Reshaping a nanobody against a bacterial zinc finger protein

The starting design is a 123-residue nanobody with no settled position on its target, a CHC2 zinc finger domain-containing protein from Limosilactobacillus fermentum. All structures and binding changes here are computed predictions, not laboratory observations.

The target sequence: MVKDNNYVEQLKGMLPQYLDILGVSTKRPFKCLNPNHMDKTPSMSFDAKDGRHVHCFGCGATLDIFDLIAVNELKSPVIDGPDGKPKVEYSFSEAYNKILQVFNVDAKPILKVNINSLKMNERAN

The starting nanobody: QVQLVESGGGLVQAGGSLRLSCAASGRTISDYFMGWFRQAPGKERESVAAIDRSLGYTHYADSVKGRFTISRDNSKNTVYLQMNSLKPEDTAVYYCAALDPSLPGGRYGYNYWGQGTQVTVSS

Folding the sequences together gives this model.
């Protein structure tokens, strides 16, 4: 567990920036980002009240940036969680390291977690 | 913690209108994503409409888009579903649901459910 949970919470606050990388506007609904949910019309939206989640009104997925990084960058599986709510299975350390790569965090002074071992800056769109 | 009670269901002729209400108590609806679901006999429960807790974005099933409108009134702690141009295919039990994103999952992703109100559309 990271000893300073404020850094994890700061990364969770970068969800709008990651959505921008995915080409998704936070100002309107968008197609669900759960790969197991094939919706025809937009069913997912950004929760501007907390700034940390997207929520699908069709499949019930509630995903933070770690979940989305795991799905899009690590190809992590999405499984049925409690009562059928989608849950992304991933290694926290892998997702955390991937976030640092995606955002080129070596240049980000707001993150205090030691991440200097990760320098790759790869993007999947 | 939040209690949801639907009302406004009934029998209506095709082409008619109904307005469903979902009165909430115990907690304010402004903290929840709110949705309407329906379940026809022999079918799985399906999402009909939803409204987010922040900017008020709405989502609709394709089968009801343009005919149904979800809204919320935080001062009355109530969510509505205005159903226009009703079709026999809209016959179902309609459920109000609330999602608290801070809680673990619930049925269809929603944590709290009402008991439902029957809507029957005759030809």
């Amino acid at each position: 567990m990271v000893k300073d949970n404020n850094y994890v919470e700061q990364l969770k606050g970068m969800l709008p920036q990651y959505l921008d990388i995915l080409g998704v506007s936070t100002k309107r609904p968008f197609k669900c980002l759960n790969p197991n949910h094939m919706d025809k019309t937009p069913s997912m939206s950004f929760d501007a009240k907390d700034g940390r989640h997207v929520h699908c009104f069709g499949c019930g997925a509630t995903l933070d940036i770690f979940d989305l990084i795991a799905v899009n960058e690590l190809k992590s599986p999405v499984i049925d969680g409690p009562d059928g709510k989608p849950k992304v299975e991933y290694s926290f350390s892998e997702a955390y390291n991937k976030i640092l790569q995606v955002f080129n965090v070596d240049a980000k002074p707001i993150l205090k977690v030691n991440i200097n071992s990760l320098k790759m800056n790869e993007r999947a769109n | 913690q939040v209690q949801l009670v639907e009302s406004g269901g009934g029998l209506v002729q095709a082409g008619g209108s109904l307005r469903l209400s979902c009165a909430a108590s115990g907690r304010t609806i402004s903290d929840y994503f709110m949705g309407w679901f329906r379940q026809a006999p022999g079918k799985e429960r399906e999402s009909v409409a939803a409204i987010d807790r922040s900017l008020g974005y709405t989502h609709y099933a394709d089968s009801v888009k343009g005919r149904f409108t979800i809204s919320r009134d935080n001062s009355k702690n109530t969510v509505y579903l205005q159903m226009n141009s009703l079709k026999p295919e809209d016959t179902a039990v309609y459920y109000c649901a609330a999602l608290d994103p801070s809680l673990p999952g619930g049925r269809y992703g929603y944590n709290y459910w009402g008991q439902g109100t029957q809507v029957t559309v005759s030809s």

Numbering runs sequentially along each chain rather than following an antibody scheme, and residues are the nanobody's unless marked as the target's. Each trial alters the working design, the best so far, and is compared with it. Only improvements carry forward.

Y57→L, in CDR2, is predicted to leave the complex about as stable. Neither the aromatic ring nor the smaller leucine yields a reliable placement, so there are no contacts to compare.

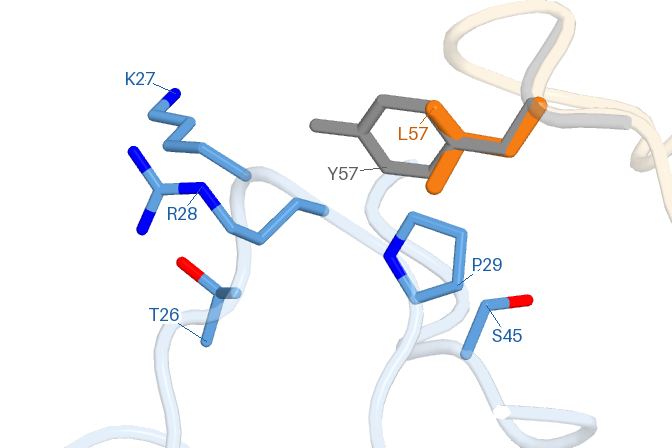
Y57→L, with the old side chain gray, the new one orange and target residues, including K27, R28 and P29, blue. The close-ups each come from a single predicted structure, whose polar contacts are dashed; the description keeps to bonds found in a majority of the models.

Our model suggests that F33→W, in CDR1, greatly enhances recognition. The nanobody now takes a definite position, with W33 against target strand residues S45 and H55. The larger ring probably covers this surface more fully. W33 joins the working design.

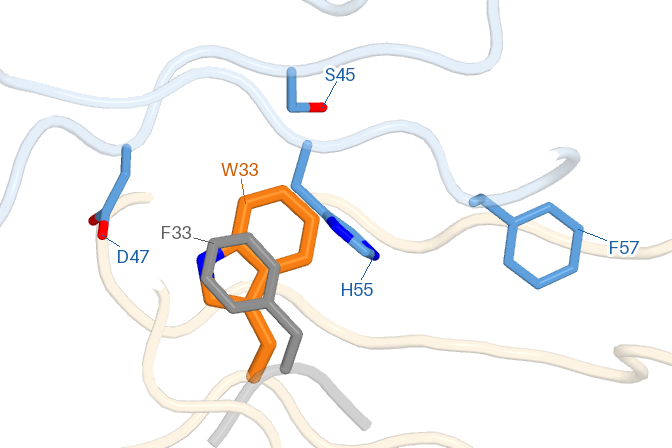
F33→W beside target S45, D47, H55 and F57.

With W33→F and G105→S installed, the nanobody is expected to be a far inferior binder. Its placement becomes uncertain again. G105, in CDR3, only grazed target K85, making the lost tryptophan the likelier cause.

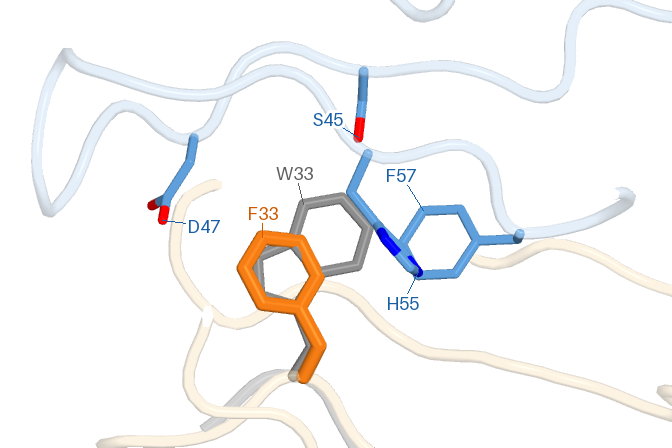
W33→F beside target S45, D47, H55 and F57.

Next comes Y108→W in CDR3; modelled binding holds steady. Tyrosine skims target G60 and D83, and tryptophan adds only a faint touch on target H55.

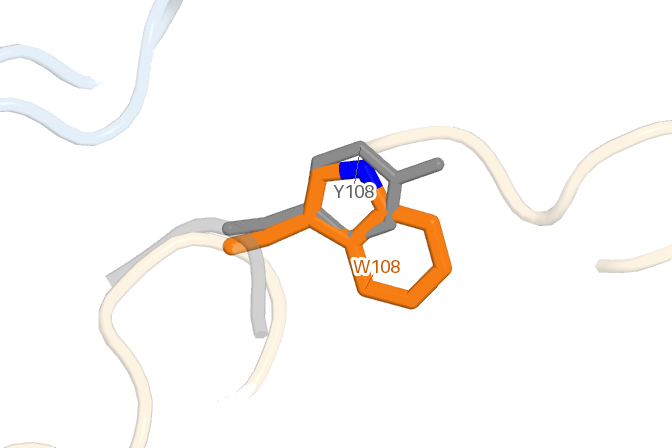
Y108→W, with no target residue near enough to draw.

The variant with W33→Q and S54→R shows sharply reduced predicted binding. No dependable pose remains. Glutamine removes the ring from target S45 and H55, while arginine replaces a small CDR2 serine that hydrogen-bonded to the backbone of target A48. Either could be responsible.

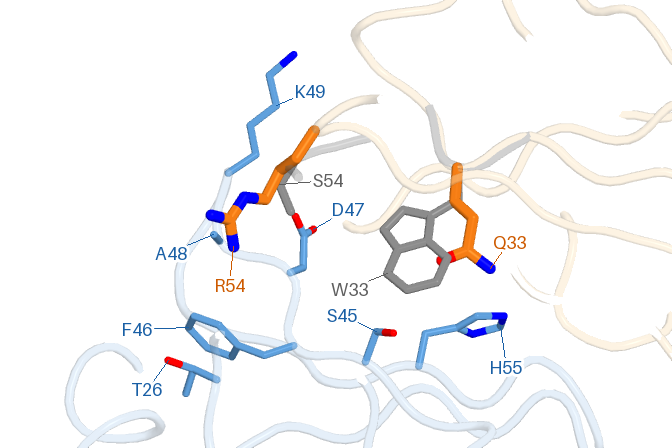
W33→Q and S54→R laid onto the earlier pose, near target S45, A48, K49 and H55.

D31→N, in CDR1, likely leaves complex formation unaffected, according to the model. A salt bridge to target K49 fades to a light touch, suggesting that this charge pair contributes little.

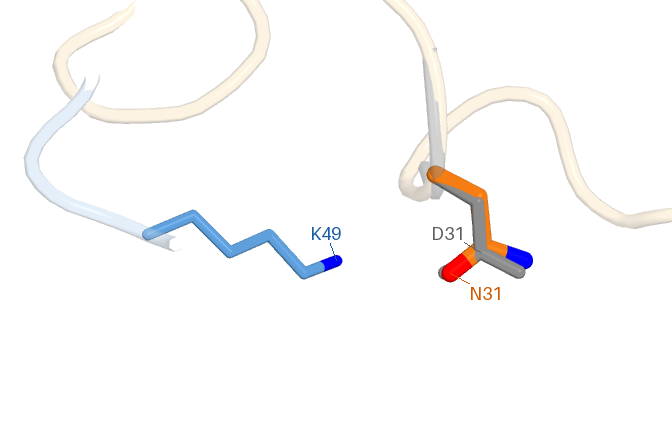
D31→N beside target K49.

Combining W33→F with L55→G strongly destabilizes the modelled complex. The nanobody loses its defined position. Glycine removes a CDR2 side chain that leaned on target K27, but the return of phenylalanine could explain the result alone.

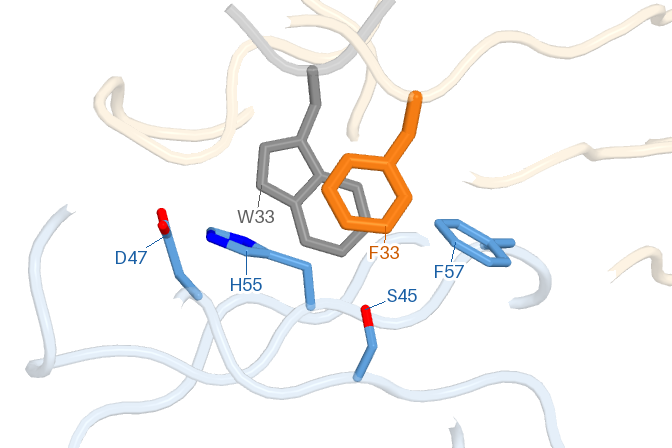
W33→F near target S45, D47, H55 and F57.

Our model suggests that W33→Q with A50→V severely hinders recognition. Again the placement is unresolved. Valine might crowd target F57, where the CDR2 alanine fitted, though its effect cannot be separated from losing the tryptophan.

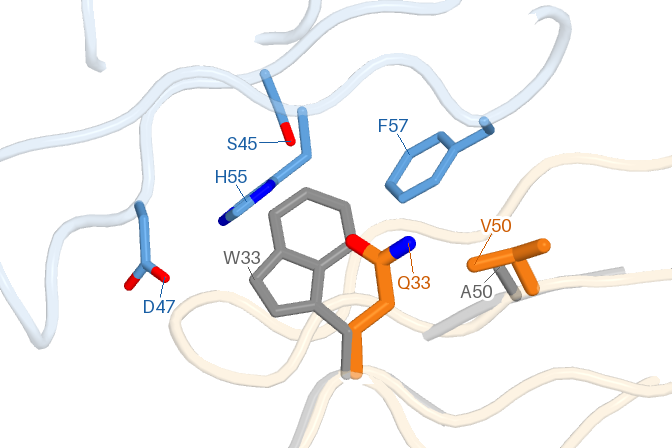
W33→Q and A50→V with target S45, D47, H55 and F57.

With L55→P and G105→H in place, predicted binding is far weaker. The pose dissolves even with W33 present. Proline restricts the backbone where leucine met target K27, and histidine adds bulk near target K85, so either loop may be disturbed.

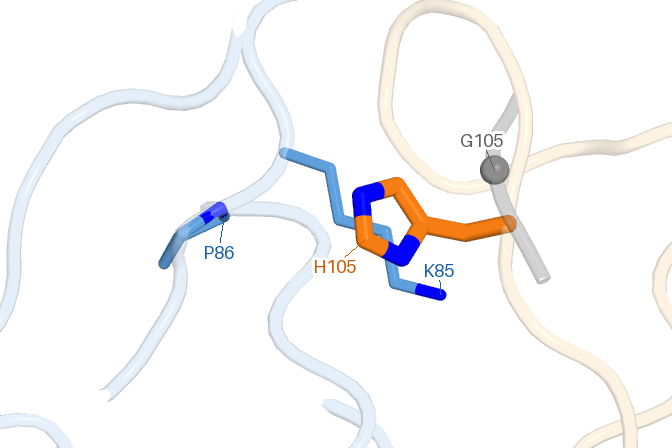
G105→H laid onto the earlier pose, near target K85 and P86.

The next trial is R107→F in CDR3; binding rises, per the model. Both side chains merely brush target D83, which does not explain the gain. Neighbouring Y108, however, now rests on target C59 and G60, so the substitution may help by repositioning the loop. F107 is kept.

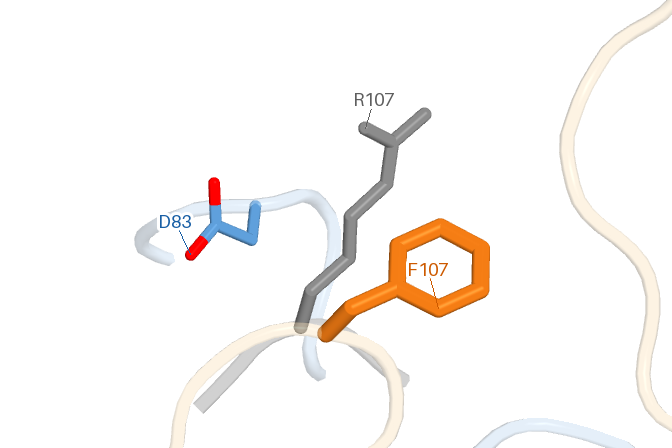
R107→F beside target D83.

The D52→Y variant shows greatly reduced computed binding. This CDR2 aspartate lay just within reach of target S45, and tyrosine leaves no trustworthy pose. There is probably too little room for a ring.

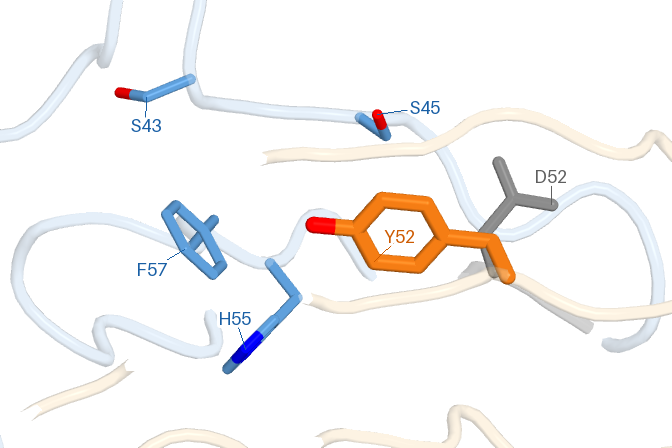
D52→Y laid onto the earlier pose, near target S43, S45, H55 and F57.

Y57→H with H59→W, both in CDR2, is predicted to favor complex formation. H57 preserves tyrosine's hydrogen bond to the target K27 backbone and its contact with target R28 and P29. It also takes over the hydrogen bond to target S45 from H59. W59 still covers target S43 and F57, trading target P29 for G58, while W33 gains contact with target F57 and a hydrogen bond to target D47. The pair seems to divide polar and packing duties well, though neither is tested alone here. Both enter the working design.

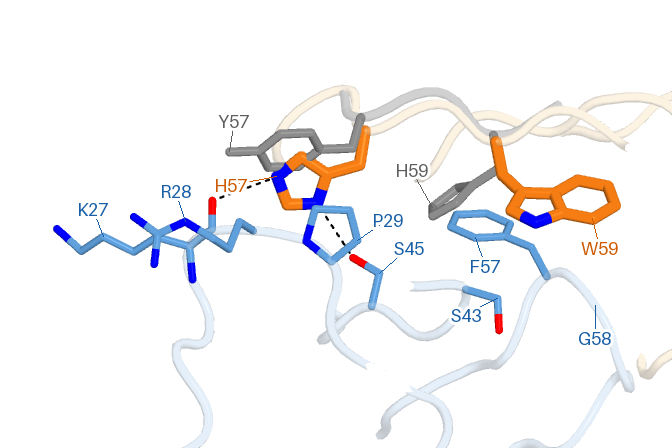
Y57→H and H59→W with target K27, R28, P29, S43, S45, F57 and G58.

Y108→W, on this working design, leaves the modelled complex essentially as stable. Either ring lies along target G58, C59 and G60, so the extra bulk finds no new partner.

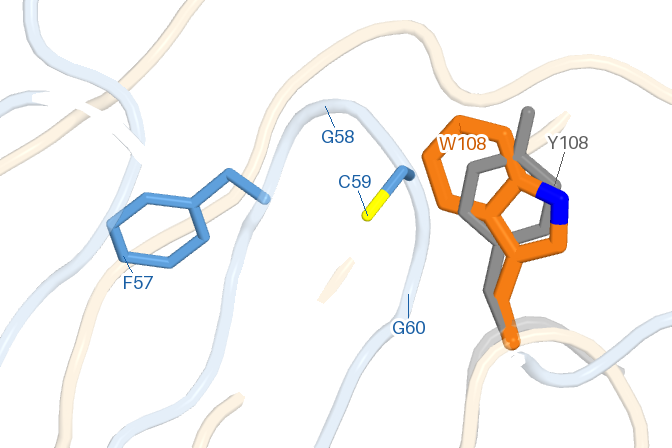
Y108→W beside target F57, G58, C59 and G60.

Our model suggests that F107→R with Y108→W has little effect on recognition. Position 107 still only grazes target D83, and W108 sits more loosely on target G58 through G60. A new hydrogen bond from framework K65 to target T41 may compensate. The working design retains F107 and Y108.

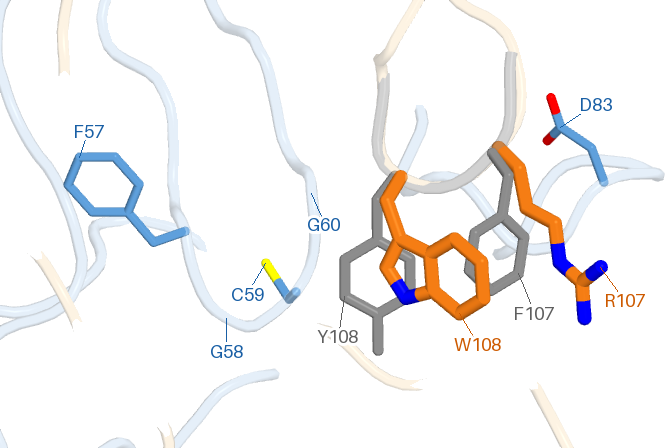
F107→R and Y108→W with target G58, C59, G60 and D83.

With S54→Y and W59→H installed, the nanobody is expected to be an inferior binder. Y54 touches target A48 and K49 but forfeits serine's hydrogen bond to the backbone. H59 regains target P29 and S45 while giving up target G58. Elsewhere, W33 loses target F57 and its bond to target D47, and D52 loses a bond to target S45. Either substitution could have loosened this network.

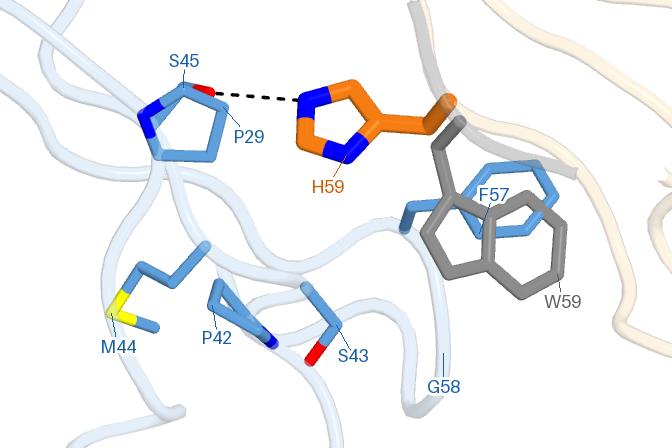
W59→H among target P29, S43, S45, F57 and G58.

W33→M is tried with P101→F; modelled binding drops steeply. Methionine holds target H55 and F57 but lets go of target S45, F46 and D47, and L99 slips off target H55. In CDR3, F101 gives up proline's backbone hydrogen bond to target H53 while spreading over target D47, H53, H55 and T62. The shrunken footprint at 33 is the likelier culprit.

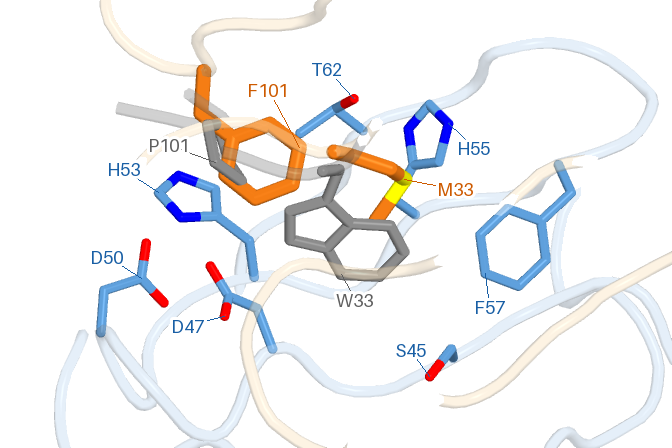
W33→M and P101→F with target S45, D47, H53, H55, F57 and T62.

The variant with P101→F and Y108→W shows improved predicted binding. F101 again exchanges a hydrogen bond for broad contact, now with W33 keeping its footprint, though not its bond to target D47. W108 stays on target G58 through G60 and reaches another loop, hydrogen-bonding to the backbones of target D83 and G84. Framework S47 also bonds to the backbone of target F57. Because Y108→W alone was neutral, the gain probably requires F101, by itself or in partnership. Both are kept.

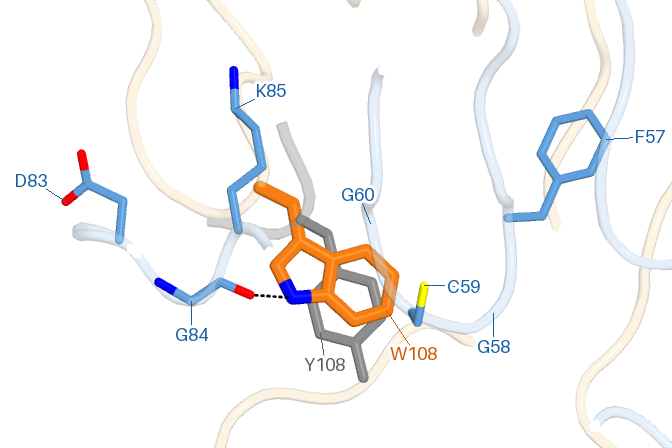
Y108→W with target G58, C59, G60, D83 and G84.

W33→S with W108→E is predicted to strongly disfavor complex formation. Neither new residue keeps a lasting hold on the target. Serine is probably too small to span the strands, and glutamate brings a negative charge toward target D83 in place of a broad ring. Their shares of the loss are unknown.

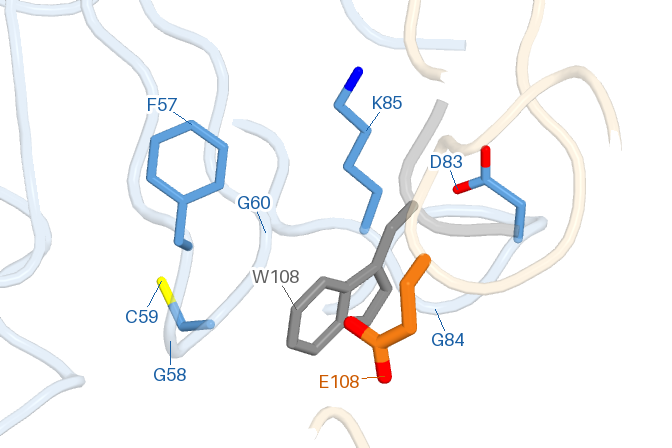
W108→E with target G58, C59, G60, D83 and G84.

The best design overall carries F33→W, Y57→H, H59→W, P101→F, R107→F and Y108→W, and is predicted to bind far better than the start, with a well-defined interface.

Its sequence: QVQLVESGGGLVQAGGSLRLSCAASGRTISDYWMGWFRQAPGKERESVAAIDRSLGHTWYADSVKGRFTISRDNSKNTVYLQMNSLKPEDTAVYYCAALDFSLPGGFWGYNYWGQGTQVTVSS

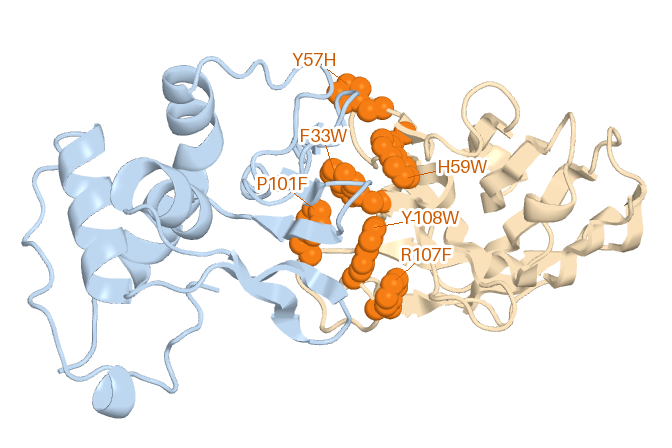
The final complex, with the target pale blue, the nanobody pale orange and the side chains that differ from the start as orange spheres.

Above all, the predictions favor tryptophan at 33, lying across target S45, F46, D47, H55 and F57. Introducing it alone brings a large gain, and every variant replacing it fares far worse, although each carries a second substitution.

Around that anchor they favor more rings: histidine at 57 bonding to target K27 and S45, paired with tryptophan at 59 over target F57, and phenylalanine at 101 on target H53 and H55, paired with tryptophan at 108 between the target loops bearing G60 and G84. Phenylalanine at 107 seems to help indirectly. R53, never varied, forms salt bridges with target D47 and D50, whereas the charge at 31 appears dispensable.

The predictions argue against a bulky ring at 52. Less certainly, because the evidence comes from paired substitutions, they favor keeping A50, S54 and G105 small and leaving leucine at 55 against target K27, avoiding glycine or proline there.